The target is a bacterial colicin E3-like ribonuclease domain-containing protein.

Target sequence: MDPYKGSVRTNGRSGKSARFYEWDHTHNDIEVYGPGPAYRHLGSMDPRDGDMYKGPVKGRNLQGKLR

Starting nanobody, numbered sequentially along the chain: QVQLQESGGGLVQAGGSLRLSCAASGYTDYILAEGWYRQAPGKEREFVAAIPSGGNTLYADSVKGRFTISRDNAKNTVYLQMNSLKPEDTAVYYCAALVPDYDERRYWGQGTQVTVSS

All structures and outcomes here come from computed predictions of the interface, not from measurements of binding.

## Mutant 1: position 98

Problem: The binder's Leu98, in CDR3, rests against the target's Pro47 and Gly50. What does mutating leucine 98 to alanine do?

Solution: It is predicted to weaken binding greatly, and no reliable binding arrangement emerges. Alanine is probably too short to cover this patch of target loop.

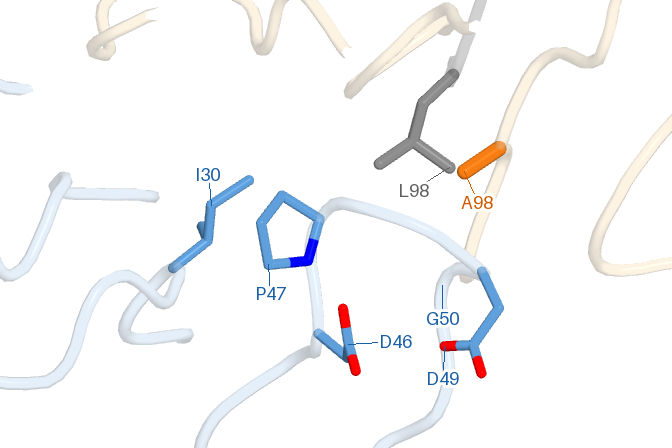
Leucine 98 to alanine near the target's Pro47 and Gly50, with the old side chain gray, the new one orange and target residues blue. In every panel, a dashed line is a polar contact in that particular model; the text counts only contacts that most of the models share.

## Mutant 2: positions 30 and 32

Problem: In CDR1, Tyr30 hydrogen-bonds to the target's Met1 backbone and lies against Pro3, Asn11 and Gly12, while Leu32 touches the target's Tyr21. What follows from tyrosine 30 to proline plus leucine 32 to isoleucine?

Solution: Predicted affinity decreases sharply, leaving the placement uncertain. Proline lacks tyrosine's aromatic ring and hydroxyl, and isoleucine branches closer to the backbone. Either could be responsible.

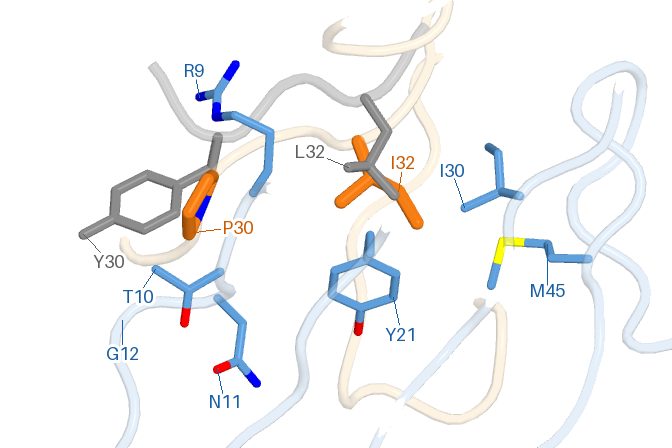
Tyrosine 30 to proline and leucine 32 to isoleucine, near the target's Asn11, Gly12 and Tyr21.

## Mutant 3: positions 52 and 98

Problem: Pro52, in CDR2, contacts the target's Trp23, and Leu98 meets its Pro47 and Gly50. How do proline 52 to leucine and leucine 98 to tryptophan fare?

Solution: The pair is expected to hurt, and the modelled complex is unreliable. Tryptophan may be too bulky for leucine's place, though the effects cannot be separated.

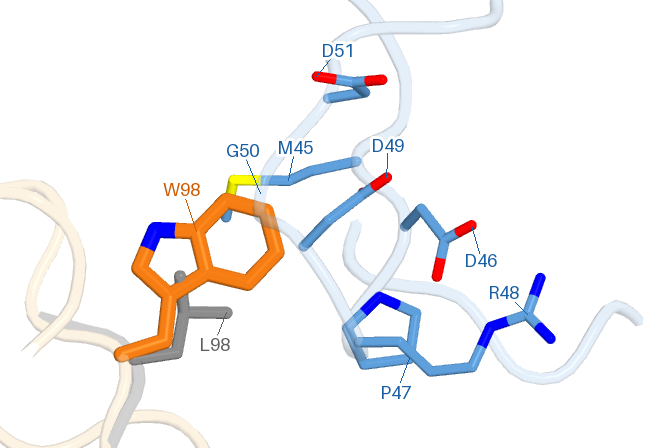
Leucine 98 to tryptophan, overlaid on the earlier design's pose near the target's Pro47 and Gly50.

## Mutant 4: position 32

Problem: Leu32 sits against the target's Tyr21, a strand residue. What about leucine 32 to phenylalanine?

Solution: The predicted effect is strongly negative, with no trustworthy docking. Both side chains are hydrophobic, so the likely obstacle is the size and rigidity of the ring.

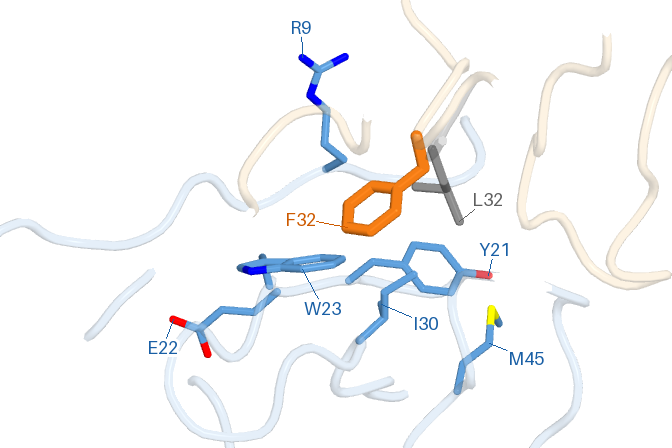
Leucine 32 to phenylalanine beside the target's Tyr21 and Ile30.

## Mutant 5: position 100

Problem: Pro100, in CDR3, also touches the target's Tyr21. What happens with proline 100 to alanine?

Solution: This is predicted to strengthen binding and becomes the running best. Ala100 keeps Tyr21 and adds the target's Asn11. The binder's Ala33 and Pro52 now reach the target's Pro47, and its Glu104 hydrogen-bonds to Tyr21. Removing proline's backbone constraint may let the loops settle closer.

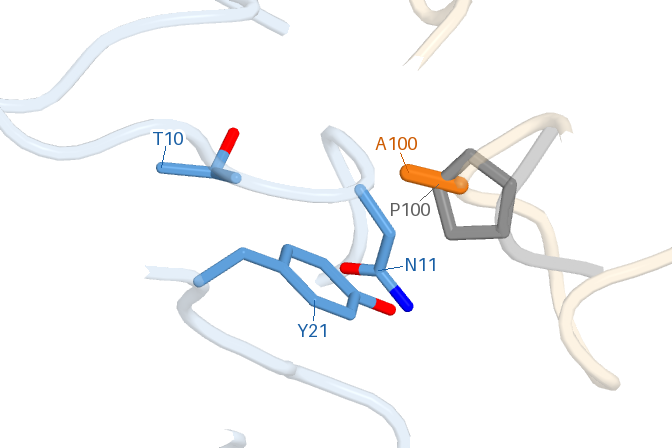
Proline 100 to alanine near the target's Asn11 and Tyr21.

## Mutant 6: positions 32, 56 and 98

Problem: Leu32 meets the target's Tyr21, Asn56 in CDR2 hydrogen-bonds to its Asn28, and Leu98 covers its Pro47 and Gly50. What comes of leucine 32 to tyrosine, asparagine 56 to serine and leucine 98 to tryptophan?

Solution: Predicted affinity decreases steeply, and the binder finds no convincing position. Aromatic rings at 32 and 98 again suggest crowding, but serine may contribute too.

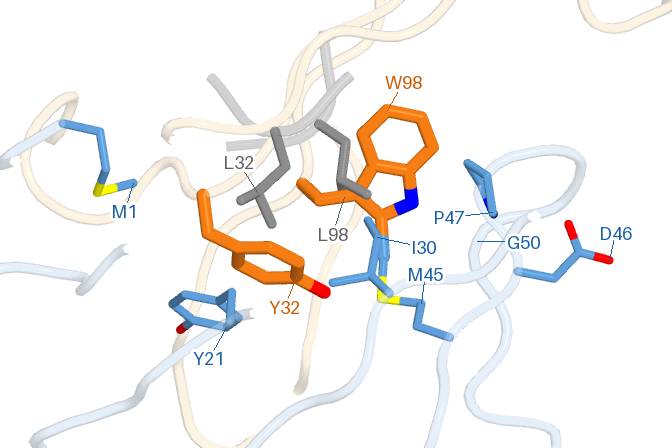
Leucine 32 to tyrosine and leucine 98 to tryptophan, near the target's Tyr21, Met45 and Pro47.

## Mutant 7: positions 103 and 104

Problem: In CDR3, Asp103 has no lasting target contact, while Glu104 touches the target's Tyr21 and Met45 and hydrogen-bonds to Tyr21. What do aspartate 103 to valine and glutamate 104 to proline do?

Solution: Predicted affinity is essentially unchanged, and the running best stays. Val103 makes no lasting contact either. Pro104 touches both target residues without the hydrogen bond, suggesting that bond is dispensable here.

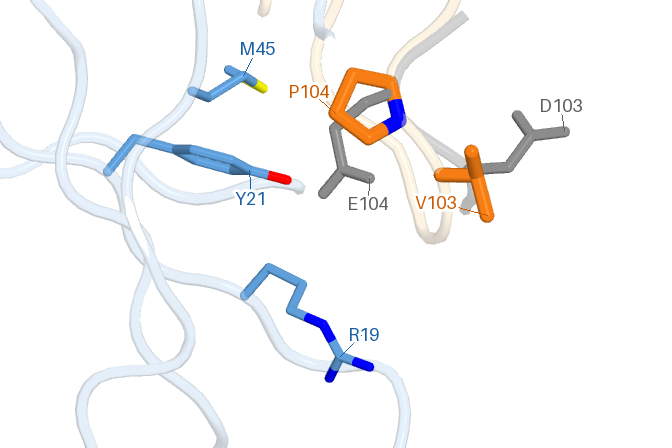
Aspartate 103 to valine and glutamate 104 to proline, near the target's Tyr21 and Met45.

## Mutant 8: positions 30, 98 and 104

Problem: Tyr30 contacts the target's N-terminus, Asn11 and Gly12; Leu98 its Pro47 and Gly50; and Glu104 its Tyr21 and Met45. How do tyrosine 30 to alanine, leucine 98 to alanine and glutamate 104 to tyrosine fare?

Solution: They are expected to hurt badly, and no dependable complex forms in the prediction. Ala98 alone had a similarly large effect, so this says little about the other mutations.

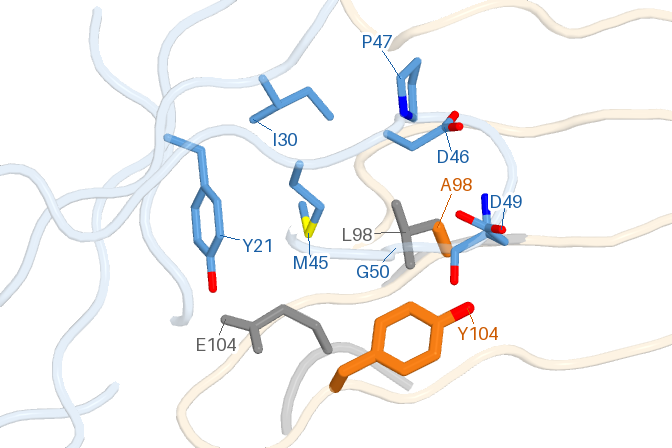
Leucine 98 to alanine and glutamate 104 to tyrosine, overlaid on the earlier design's pose near the target's Tyr21, Met45 and Pro47.

## Mutant 9: position 30

Problem: Tyr30 bonds to the target's Met1 backbone and lies against Pro3, Asn11 and Gly12. What is the effect of tyrosine 30 to aspartate?

Solution: Binding is predicted to weaken greatly, with the orientation left in doubt. A short, charged side chain probably cannot replace the ring's broad contact, a loss shared by the proline and alanine mutants.

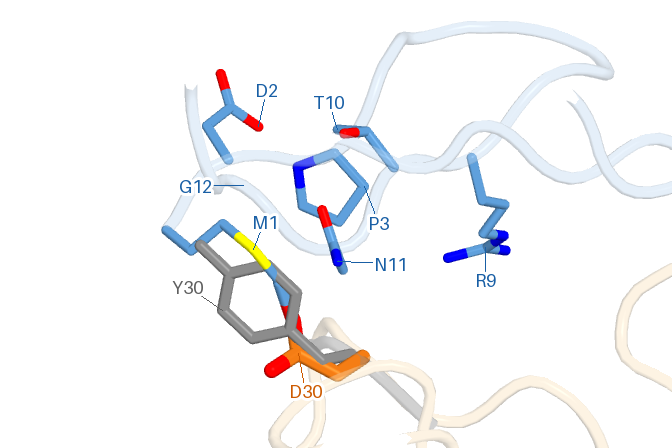
Tyrosine 30 to aspartate near the target's Met1, Pro3, Asn11 and Gly12.

## Mutant 10: positions 52, 53 and 104

Problem: Pro52 touches the target's Trp23 and Pro47, Ser53 hydrogen-bonds to its Arg9, and Glu104 meets its Tyr21 and Met45. What follows from proline 52 to isoleucine, serine 53 to tryptophan and glutamate 104 to tyrosine?

Solution: The predicted effect is positive, and all three enter the running best. Ile52 and Tyr104 preserve their predecessors' contacts. Trp53 spreads across the target's Arg9, Tyr21, Glu22, Trp23 and Ile30 and hydrogen-bonds to the Ser7 backbone, while CDR1 loses its contacts with Met1 and Pro3. The broad indole ring plausibly helps, but this mutant does not isolate it.

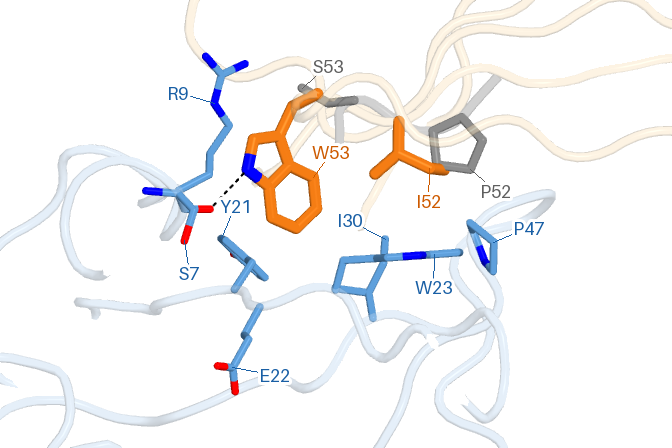
Proline 52 to isoleucine and serine 53 to tryptophan, near the target's Arg9, Tyr21 and Trp23.

## Mutant 11: positions 29 and 53

Problem: Asp29, in CDR1, makes a backbone hydrogen bond to the target's Arg9, and Trp53 spans the surface from Arg9 to Trp23. What about aspartate 29 to serine with tryptophan 53 to valine?

Solution: Predicted affinity decreases substantially. Ser29 has no persistent contact, and Val53 retains only Arg9. A new salt bridge between the binder's Asp101 and the target's Arg13 apparently cannot offset these losses.

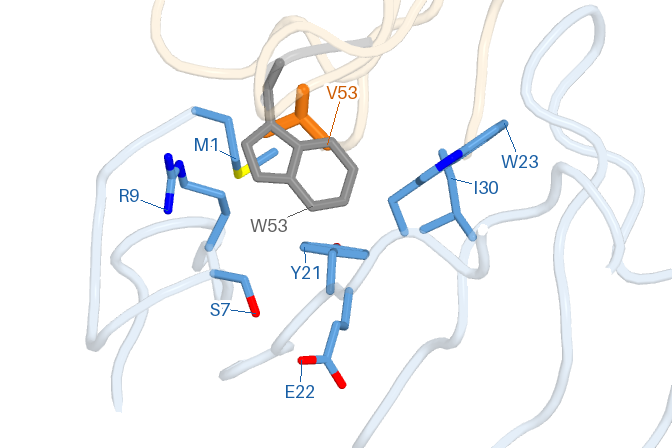
Tryptophan 53 to valine near the target's Arg9, Tyr21 and Trp23.

## Mutant 12: positions 33 and 34

Problem: In CDR1, Ala33 touches the target's Pro47, and Glu34 has no stable target contact. What do alanine 33 to valine and glutamate 34 to threonine do?

Solution: They are expected to help, and both join the running best. Val33 still meets Pro47, and Thr34 stays out of steady contact. The binder's Asp29 and Tyr30 regain the target's N-terminus, although its Leu32 loses Ile30 and its Ile52 loses Pro47. A small repositioning of CDR1 may explain the gain, but neither mutation can be credited alone.

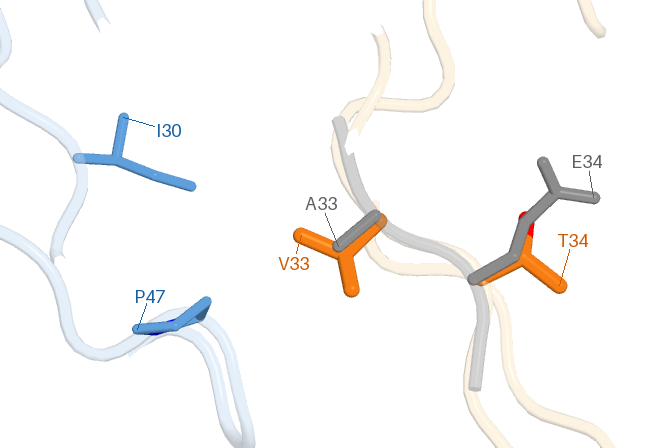
Alanine 33 to valine and glutamate 34 to threonine, near the target's Ile30 and Pro47.

## Mutant 13: positions 31, 100 and 104

Problem: Ile31 makes a backbone hydrogen bond to the target's Arg9, Ala100 touches its Asn11 and Tyr21, and Tyr104 bonds to Tyr21 and contacts Met45. What comes of isoleucine 31 to valine, alanine 100 to asparagine and tyrosine 104 to leucine?

Solution: The predicted effect is strongly negative. Val31 only grazes Arg9, and Leu104 keeps just Met45, though Asn100 adds a hydrogen bond to Tyr21. The binder's Tyr30 loses its bond to Met1, and its Leu98 loses Pro47. Several loosened contacts probably outweigh the new bond.

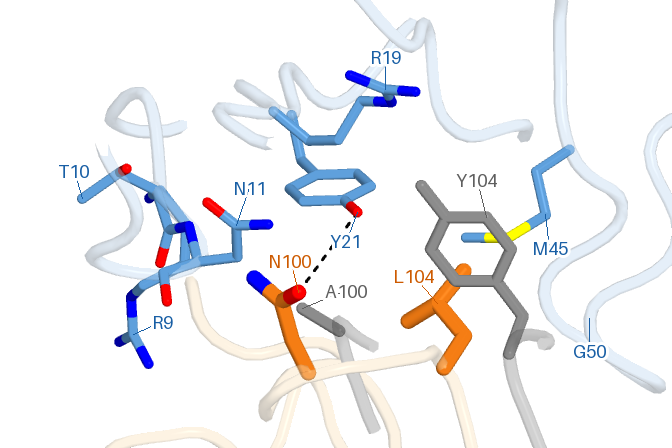
Alanine 100 to asparagine and tyrosine 104 to leucine, near the target's Asn11, Tyr21 and Met45.

## Mutant 14: positions 98 and 102

Problem: Leu98 covers the target's Pro47 and Gly50, and Tyr102 lies against and hydrogen-bonds to its Arg13. How do leucine 98 to isoleucine and tyrosine 102 to threonine fare?

Solution: The predicted effect is roughly neutral, so neither is kept. Ile98 shifts to the target's Asp49, and Thr102 to its Ser17 and Arg19. The binder's Asp101 gains a salt bridge to Arg13 and a backbone bond to Tyr21, so CDR3 seems to trade contacts evenly.

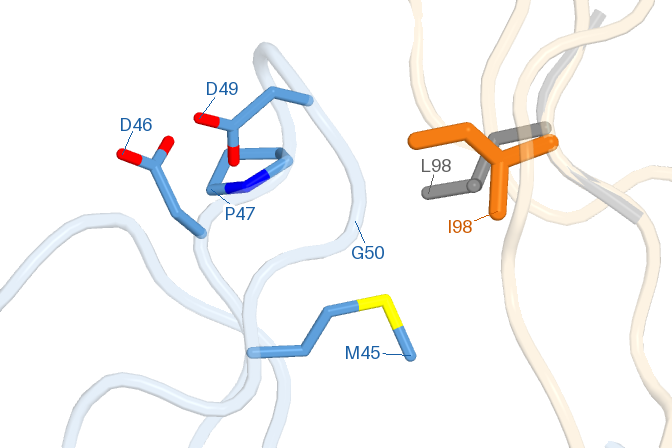
Leucine 98 to isoleucine near the target's Pro47, Asp49 and Gly50.

## Mutant 15: position 53

Problem: Trp53 contacts the target's Tyr4, Arg9, Tyr21, Glu22, Trp23 and Ile30 and bonds to the Ser7 backbone. What happens with tryptophan 53 to glutamate?

Solution: The mutation is predicted to weaken binding greatly. Glu53 forms a salt bridge with Arg9 but loses the other partners. As with valine, the lost coverage of a largely aromatic and hydrophobic surface is the likely cost.

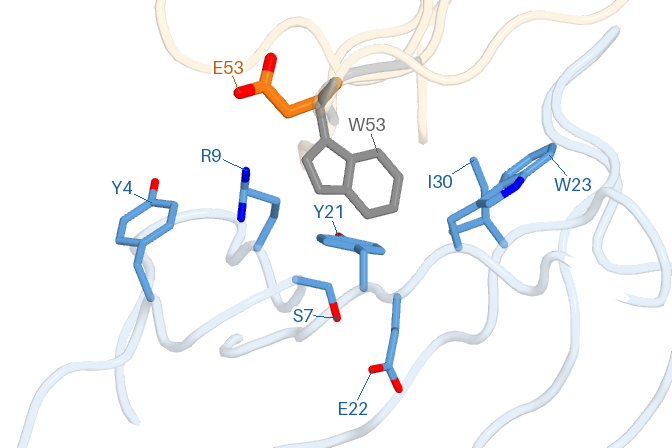
Tryptophan 53 to glutamate near the target's Arg9, Tyr21 and Trp23.

## Mutant 16: position 29

Problem: Asp29 touches the target's Pro3 and bonds through its backbone to Arg9. What does aspartate 29 to leucine do?

Solution: Predicted affinity hardly moves, and the running best stands. Leu29 loses Pro3 but keeps the backbone bond, which appears not to need an acidic side chain.

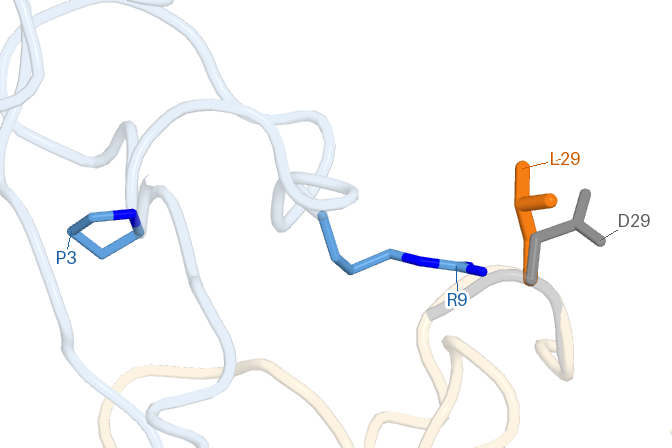
Aspartate 29 to leucine near the target's Pro3 and Arg9.

## What the predictions favor

The overall best is mutant 12, carrying Val33, Thr34, Ile52, Trp53, Ala100 and Tyr104. Its interface is modelled with confidence, and its predicted binding is far stronger than the starting nanobody's.

Final sequence: QVQLQESGGGLVQAGGSLRLSCAASGYTDYILVTGWYRQAPGKEREFVAAIIWGGNTLYADSVKGRFTISRDNAKNTVYLQMNSLKPEDTAVYYCAALVADYDYRRYWGQGTQVTVSS

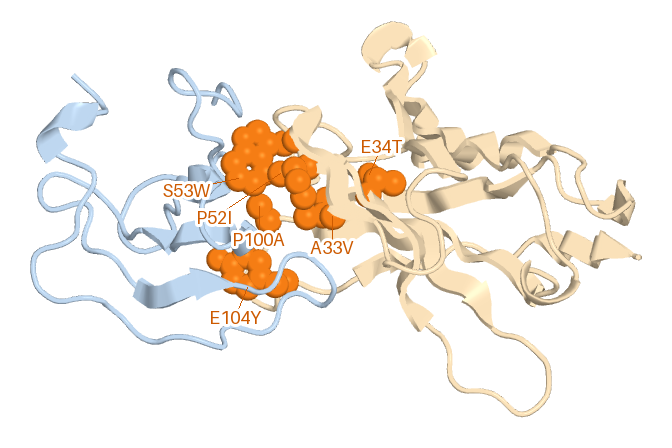
The final complex, with the target pale blue, the binder pale orange and the mutated side chains as orange spheres.

The predictions favor broad, close-fitting contact with the target's Tyr21 and Trp23 surface and the adjoining loops. Single mutations support tryptophan at binder position 53 across that surface, leucine at 32 and alanine at 100 beside Tyr21, and tyrosine at 30 against Pro3, Asn11 and Gly12. Position 98 suits a medium-sized aliphatic side chain along the target's Pro47 to Gly50 loop.

Val33, Ile52 and Tyr104 add nonpolar contact, though their support comes only from combined mutations. Backbone bonds from binder positions 29 and 31 hold the target's Arg9, while the side chains at 29, 102 and 103 appear more tolerant.

The predictions argue against shrinking 30, 53 or 98, placing aromatic rings at 32 and probably 98, and exchanging the rings at 30 or 53 for acidic groups, even when a salt bridge results.